Researcher: The target is a YbaB/EbfC DNA-binding family protein from Pseudonocardiaceae.

Target sequence: MTGPEDRRARLEARNAAMREQVDQLMGQLRKQTDQLRDAQAEAAAASAKVSSADGLVTATVDASGALTRLEFAPSAFARSTPEKLGRTATEVVRQASTQVGQRVADIMAPLHEGTPDLADLVEGAPSFRDLLNPNLKPTAPPEAAPPPAQTRPKRPVRDDADDEEPQSWLTGGDSR

Starting minibinder: SEIEEQKKEYREWIEELRAHEKELEELKNAVKLPESTQSEINSLHGQLIYRISELIEILAELAEELEEDDD

This is the structural model for those sequences.
């Protein structure tokens, strides 16, 4: 009794059983997307404004660390020199960049709890393919950690430039 | 019929997932952040896009099976 009607009945039963699971996965993905979007928007709005101790120089830095405003007090040129103002400006810009960097890091820290949800993936939770239909094609298995490094190199030392086995050029002689 | 309703449901899920995928791609380039934070964000974006693409592929396979059985 293995005809098109049997196959249709099996597909319909499988699809009905999966509807709740697919809806749950889509809700999870939507929530994770929203969390990432909200955090990025909050981080993008971050800025820092830092004034020097003498009040003569004020720098404002945006979320990327870029300087967006540099202000001098009306008395700055009378109370300082170009060389001192340059050094002061460099320092307040550096301080503002550090403050923005910390603020952005604080905004992003909770994302490790929600996106990706490593606890749900690692504790024996399989890939979406296994959850929905384990008889489908098993392609790339889910990793215990997210695959963040698929697009970036992982090792600090690479030796595929000239297929040199022992990297002896680094010990024996620079191209100098 | 129930088969046609299931095909429509799969198509709607795929469309929603593609919209999420597109939103994530736009978010990846929307903001310049400090380098360590940007690398972390890029990793999270890649993981979400990978999971969304996986679900789209599965739903497309199931929808194709239903079309073959739709008489």
């Amino acid at each position: 009794m293995t005809g098109p009607e049997d196959r249709r009945a099996r597909l319909e039963a499988r699809n009905a059983a999966m509807r709740e699971q697919v809806d749950q996965l889509m809700g999870q993905l939507r929530k994770q997307t929203d969390q990432l979007r909200d955090a990025q928007a909050e981080a993008a709005a971050a800025s820092a404004k830092v004034s020097s101790a003498d009040g003569l120089v004020t720098a404002t830095v945006d979320a990327s660390g870029a300087l967006t405003r540099l202000e001098f007090a009306p008395s700055a040129f009378a109370r300082s020199t170009p060389e001192k103002l340059g050094r002061t400006a460099t320092e307040v810009v550096r301080q503002a960049s550090t403050q923005v960097g910390q603020r952005v890091a604080d905004i992003m820290a909770p994302l490790h709890e929600g996106t990706p949800d490593l606890a749900d993936l690692v504790e024996g939770a399989p890939s979406f393919r296994d959850l929905l239909n384990p008889n489908l094609k098993p392609t790339a298995p889910p990793e215990a950690a997210p695959p963040p490094a698929q697009t970036r190199p992982k090792r600090p030392v690479r030796d595929d430039a000239d297929d040199e086995e022992p990297q002896s050029w680094l010990t024996g002689g620079d191209s100098r | 019929s129930e088969i046609e309703e299931q095909k429509k449901e799969y198509r709607e899920w795929i469309e929603e997932l593609r919209a999420h995928e597109k939103e994530l791609e736009e978010l990846k380039n929307a903001v310049k952040l400090p380098e360590s934070t940007q690398s972390e964000i890029n990793s999270l974006h890649g993981q979400l896009i990978y999971r969304i693409s996986e679900l789209i592929e599965i739903l497309a396979e199931l929808a194709e099976e239903l079309e073959e059985d739709d008489d």

Modeller: All structures and effects on binding here are computed predictions, with no measurement behind them.

Researcher: The first step changes the binder by Leu17→Ile + Leu33→Phe + Leu48→Phe + Arg51→Lys. What happens?

Modeller: The set is expected to reduce affinity. In helix 1, Ile17 keeps the contact with target Met26. Phe33 in the loop extends from target Ala43 to Ala44, Ala63 and Val104, while Phe48 in helix 2 adds target Leu36 and Leu118 to Gln32. But Lys51 trades target Leu121 and Phe128 for Leu118 and Val122, and the pose shifts. Weaker packing around Phe128 may outweigh the added bulk.

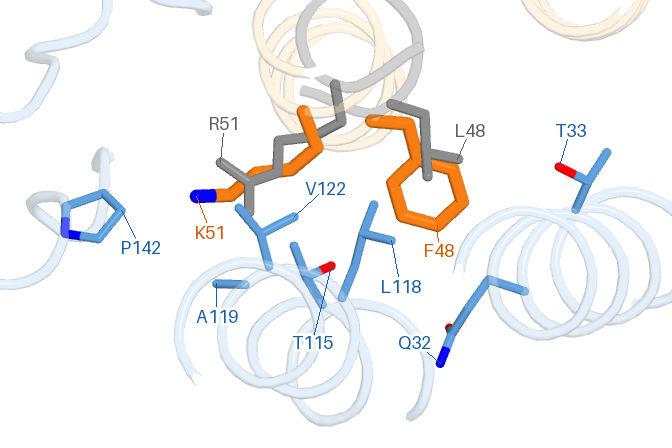
Arg51→Lys and Leu48→Phe near target Gln32, Leu118 and Val122, with old side chains gray, new ones orange and target residues blue. Each close-up shows one of several predicted models, with close polar atoms joined by dashes; the discussion ignores those that don't recur across predictions.

Researcher: What about Ile3→Trp + Glu16→Leu + Pro34→Trp + Leu59→Trp?

Modeller: This is expected to be a much weaker binder, and it has no reliable pose. In helix 1, Ile3 lay against target Arg8 and Glu16 against Met26, while loop Pro34 and helix 2's Leu59 only grazed the target. The large tryptophans may not fit, but no substitution can be singled out.

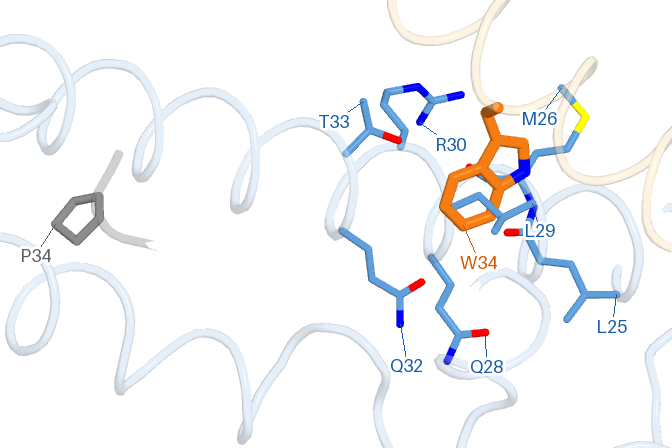
Pro34→Trp, overlaid on the earlier pose, with target Leu29, Gln32 and Thr33.

Researcher: And Ile58→Val alone, in helix 2?

Modeller: Expected affinity is about unchanged, so the starting design remains the incumbent. The shorter valine keeps target Phe128 but loses Arg129 and Leu132. As the pose shifts, binder Leu62 picks up Leu132, which may compensate.

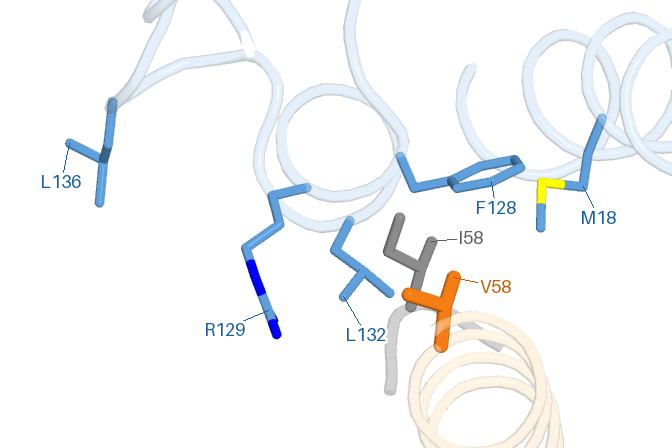
Ile58→Val with target Phe128, Arg129 and Leu132.

Researcher: Next is Glu23→Asp + Leu33→Pro + Glu40→Pro + Glu57→Leu.

Modeller: These are expected to make a weaker binder. Asp23 in helix 1 preserves the salt bridge to target Arg37, and position 57 had little contact to lose. However, Pro33 leaves target Ala43, and Pro40 gives up the hydrogen bond and packing with target His112. Lacking a backbone NH, proline may also disturb helix 2.

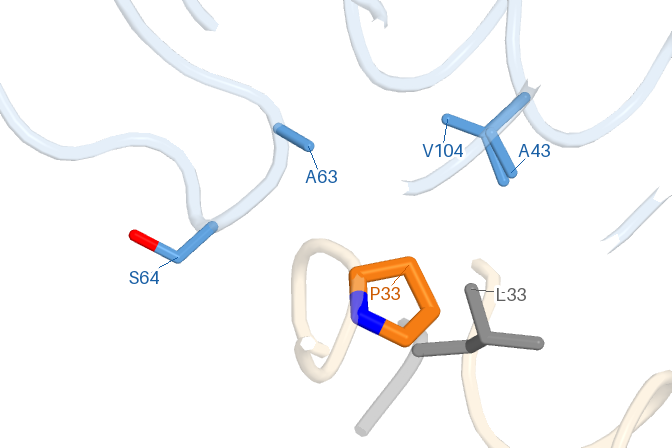
Leu33→Pro with target Ala43, Ala63 and Val104.

Researcher: Does Ser43→Ala matter?

Modeller: No real change in affinity is expected, and it is not kept. Neither side chain at this helix 2 position has a lasting contact with the target.

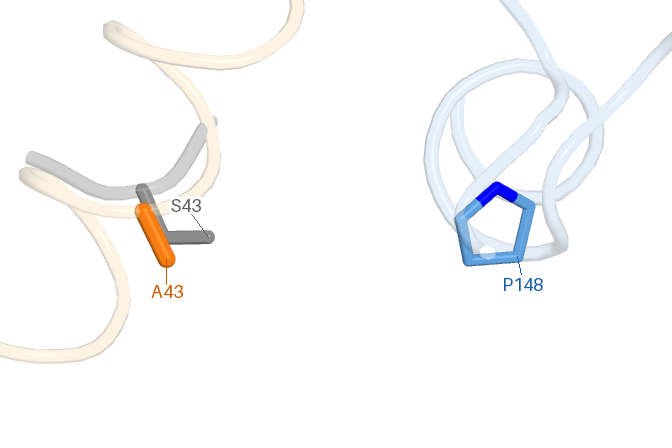
Ser43→Ala with target Pro148.

Researcher: How does Glu9→Arg + Glu16→Asn + Leu48→Ile + Glu61→Asp fare?

Modeller: It is expected to reduce affinity sharply, leaving the binder's placement uncertain. Glu9 in helix 1 and Glu61 in helix 2 formed salt bridges with target Arg19 and Arg129. Reversing one charge and shortening the other side chain could undo both, though the packing of Glu16 on target Met26 and Leu48 on Gln32 may also suffer.

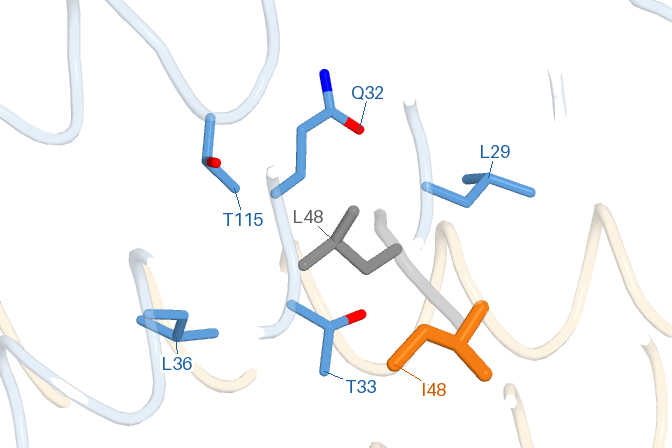
Leu48→Ile, overlaid on the earlier pose, with target Gln32, Thr33 and Leu36.

Researcher: What of Pro34→Ile + Gln47→Lys + Leu55→Ile + Ile58→Val?

Modeller: A far weaker binder is expected, with no dependable pose. Pro34 and Gln47 had little contact, whereas Leu55 and Ile58 both rested on target Phe128. Val58 was tolerated alone, so the cause probably involves the other substitutions, perhaps through loop shape or helix 2 packing.

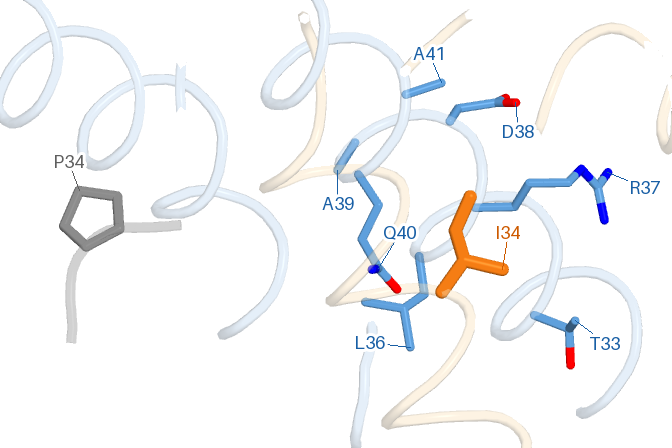
Pro34→Ile, overlaid on the earlier pose, with target Leu36, Arg37 and Gln40.

Researcher: And Asp69→Gln, at the end of helix 2?

Modeller: This is expected to enhance affinity, and it becomes the incumbent. The neutral amide gives up aspartate's salt bridge with target Arg7, keeps Leu11 and hydrogen-bonds to Asn15, which loses its bond to binder Tyr10. The pose shifts, letting binder Arg51 bond to the backbone of target Pro126 and binder Glu54 settle against Ser127. The benefit may lie partly in that wider adjustment.

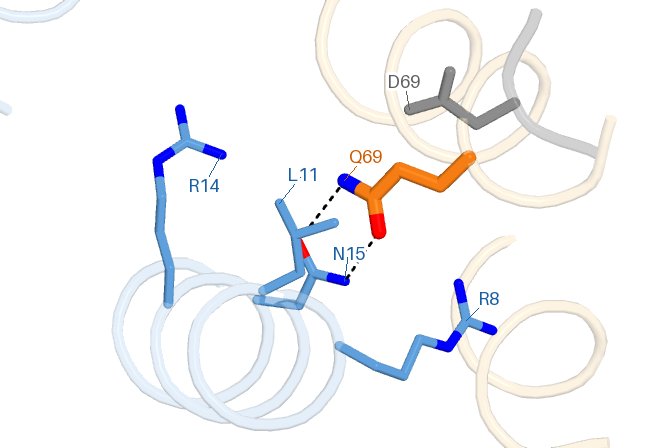
Asp69→Gln, with the old binder overlaid on the new pose, near target Leu11 and Asn15.

Researcher: On that background, what does Glu23→Ile do?

Modeller: It is expected to reduce affinity greatly. The salt bridge to target Arg37 disappears, isoleucine only brushes target Thr33, and the binder adopts a different pose. Since this substitution comes alone, it suggests that the acid helps position helix 1.

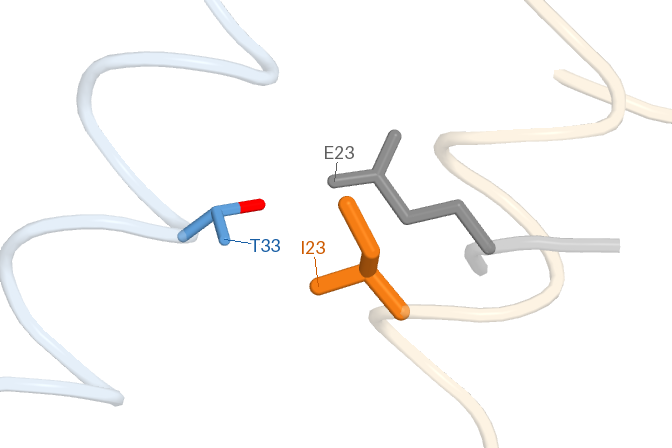
Glu23→Ile, with the old binder overlaid on the new pose, near target Thr33.

Researcher: Then Leu24→Ile + Glu40→Phe + Leu48→Asn + Ala60→Gly?

Modeller: The result is expected to be a stronger binder, so all four join Gln69 in the incumbent. Phe40 trades a hydrogen bond to target His112 for packing against both Leu111 and His112, a plausible home for an aromatic ring. Asn48 stays against target Leu121, loses Gln32 and now hydrogen-bonds to Thr33. Ile24 in helix 1 keeps target Thr33, and position 60 in helix 2 remains out of contact. In the shifted pose, binder His20 also bonds to Thr33 and Glu23 pairs with target Arg30. The credit cannot be divided among the substitutions.

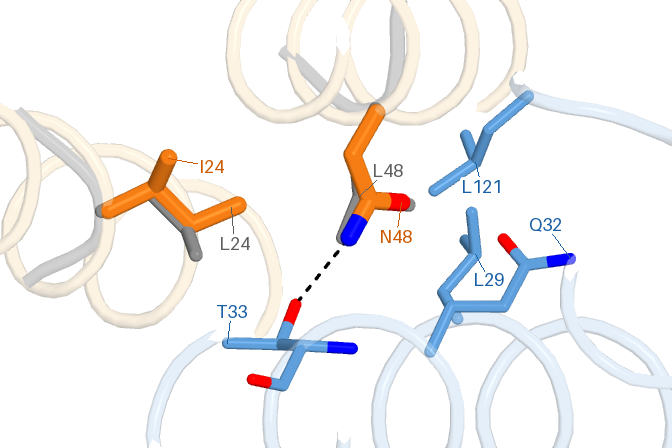
Leu48→Asn and Leu24→Ile, with the old binder overlaid on the new pose, near target Thr33 and Leu121.

Researcher: What about Thr37→Val + Phe40→Trp + Leu44→Ala + Ile52→Val, all in helix 2?

Modeller: Together they are expected to reduce affinity. Val37 moves from target Met108 to Val104, Trp40 adds Met108, and Val52 keeps Leu29. Ala44 still touches target Leu36 but no longer reaches Leu121 or Val122, and binder Asn48 loses its hydrogen bond. Leaving that hydrophobic patch underfilled is a likely cost.

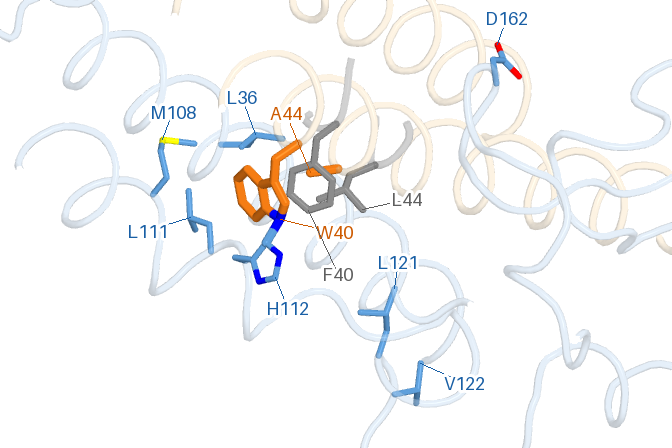
Phe40→Trp and Leu44→Ala with target Leu36, Leu111, His112 and Leu121.

Researcher: And Glu16→Ala + Glu35→Lys + Leu44→Asp + Leu62→Phe?

Modeller: Here a much weaker binder is expected. Asp44 puts a charge by the same nonpolar patch, probably unfavorably, and loses leucine's packing. Ala16 and binder Trp13 both slip from target Met26, while Phe62 keeps target Met18 but loses Leu136. Position 35 stays clear of the target.

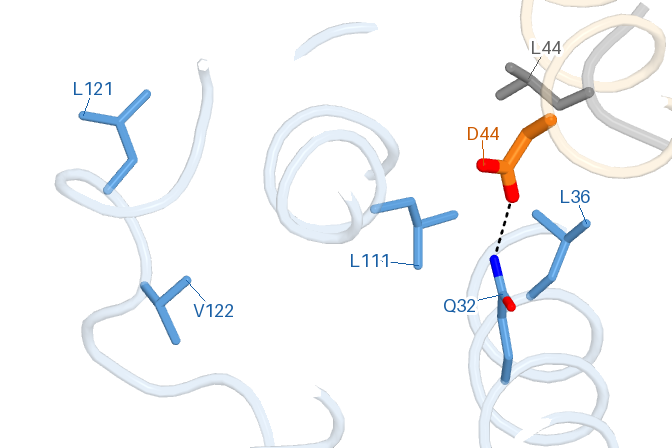
Leu44→Asp with target Leu36, Leu121 and Val122.

Researcher: What does Gln38→Leu do by itself?

Modeller: It is expected to reduce affinity, although neither residue at this helix 2 position holds a target contact. The pose shifts, separating binder Trp13 from target Arg19 and binder Glu23 from target Arg30. The contacts do not explain why.

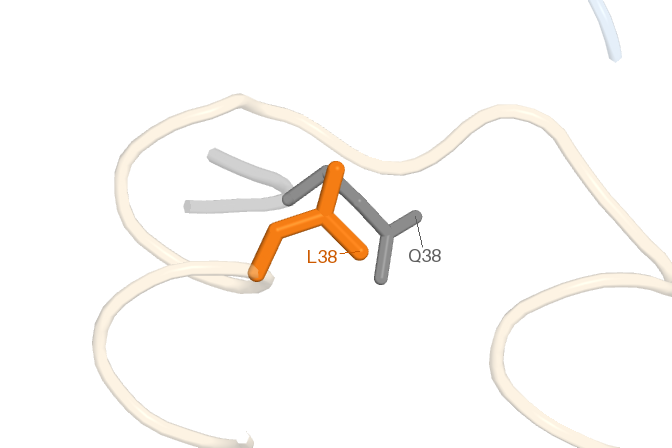
Gln38→Leu, with the old binder overlaid on the new pose and no target residue near enough to draw.

Researcher: How about Leu33→Tyr + Ile41→Ser + Glu57→Asp + Ile58→Val?

Modeller: These are expected to reduce affinity severely. Tyr33 keeps target Ala43 and swaps Ala44 for Gln40 and Val104. Val58 retains isoleucine's contacts, and position 57 had few. In helix 2, small, polar Ser41 loses isoleucine's packing on target Gln40 and Met108, and binder Leu44 leaves target Leu121 and Val122. That loosened hydrophobic face may be the main cost.

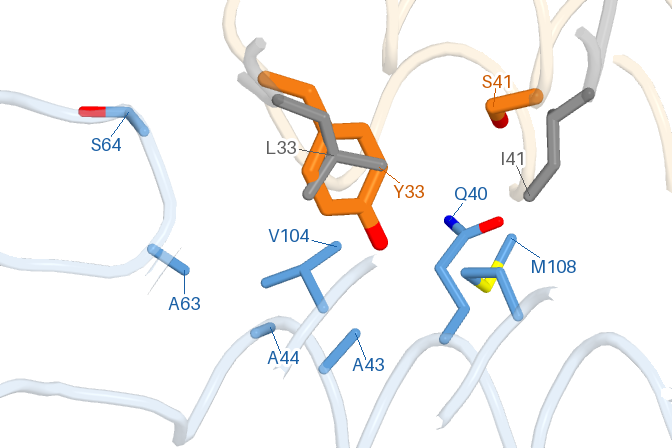
Leu33→Tyr and Ile41→Ser with target Gln40, Ala43, Val104 and Met108.

Researcher: And Ala30→Thr + Leu33→Tyr + Phe40→His + Leu62→Trp?

Modeller: The expectation is a weaker binder. Thr30 in the loop gains a hydrogen bond to target Gln40, but Tyr33 leaves Ala43 and Ala44 for Ala63. His40 exchanges target Leu111 and His112 for Met108, and Trp62 exchanges Leu136 for Phe128. The new bond apparently cannot offset the displaced packing.

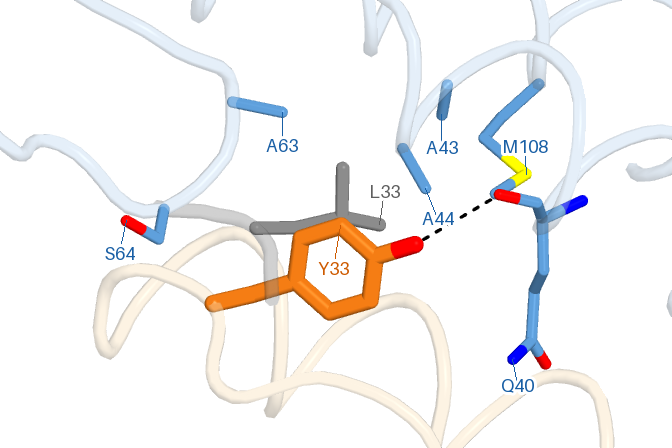
Leu33→Tyr with target Ala43, Ala44 and Ala63.

Researcher: Which design comes out best, and what does this target want?

Modeller: The best carries Leu24→Ile + Glu40→Phe + Leu48→Asn + Ala60→Gly + Asp69→Gln. It is expected to be a far stronger binder than the starting design, with a confidently predicted interface.

Final sequence: SEIEEQKKEYREWIEELRAHEKEIEELKNAVKLPESTQSFINSLHGQNIYRISELIEILGELAEELEEQDD

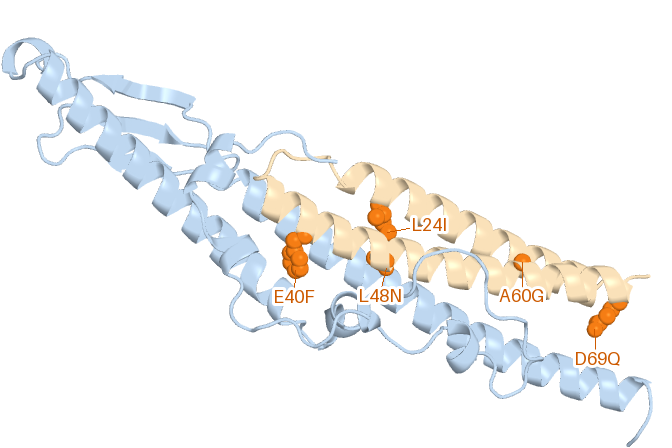
The final complex, with the target pale blue, the binder pale orange and side chains that differ from the start as orange spheres.

Modeller: The predictions favor a broad hydrophobic face: binder Trp13 on target Met26, Phe40 on Leu111 and His112, Ile41 on Met108, Leu44 on Leu36, Leu121 and Val122, and Leu55 and Ile58 on Phe128. Acids at binder positions 9, 23 and 61 meet target arginines, with the clearest evidence for Glu23. Neutral amides suit position 69 and, within its combination, position 48.

They disfavor a hydrophobic replacement for Glu23 and leucine at 38. Less certainly, because these came in groups, they argue against small or charged residues at 41 and 44, proline at 40, and replacing loop residues Leu33 or Pro34.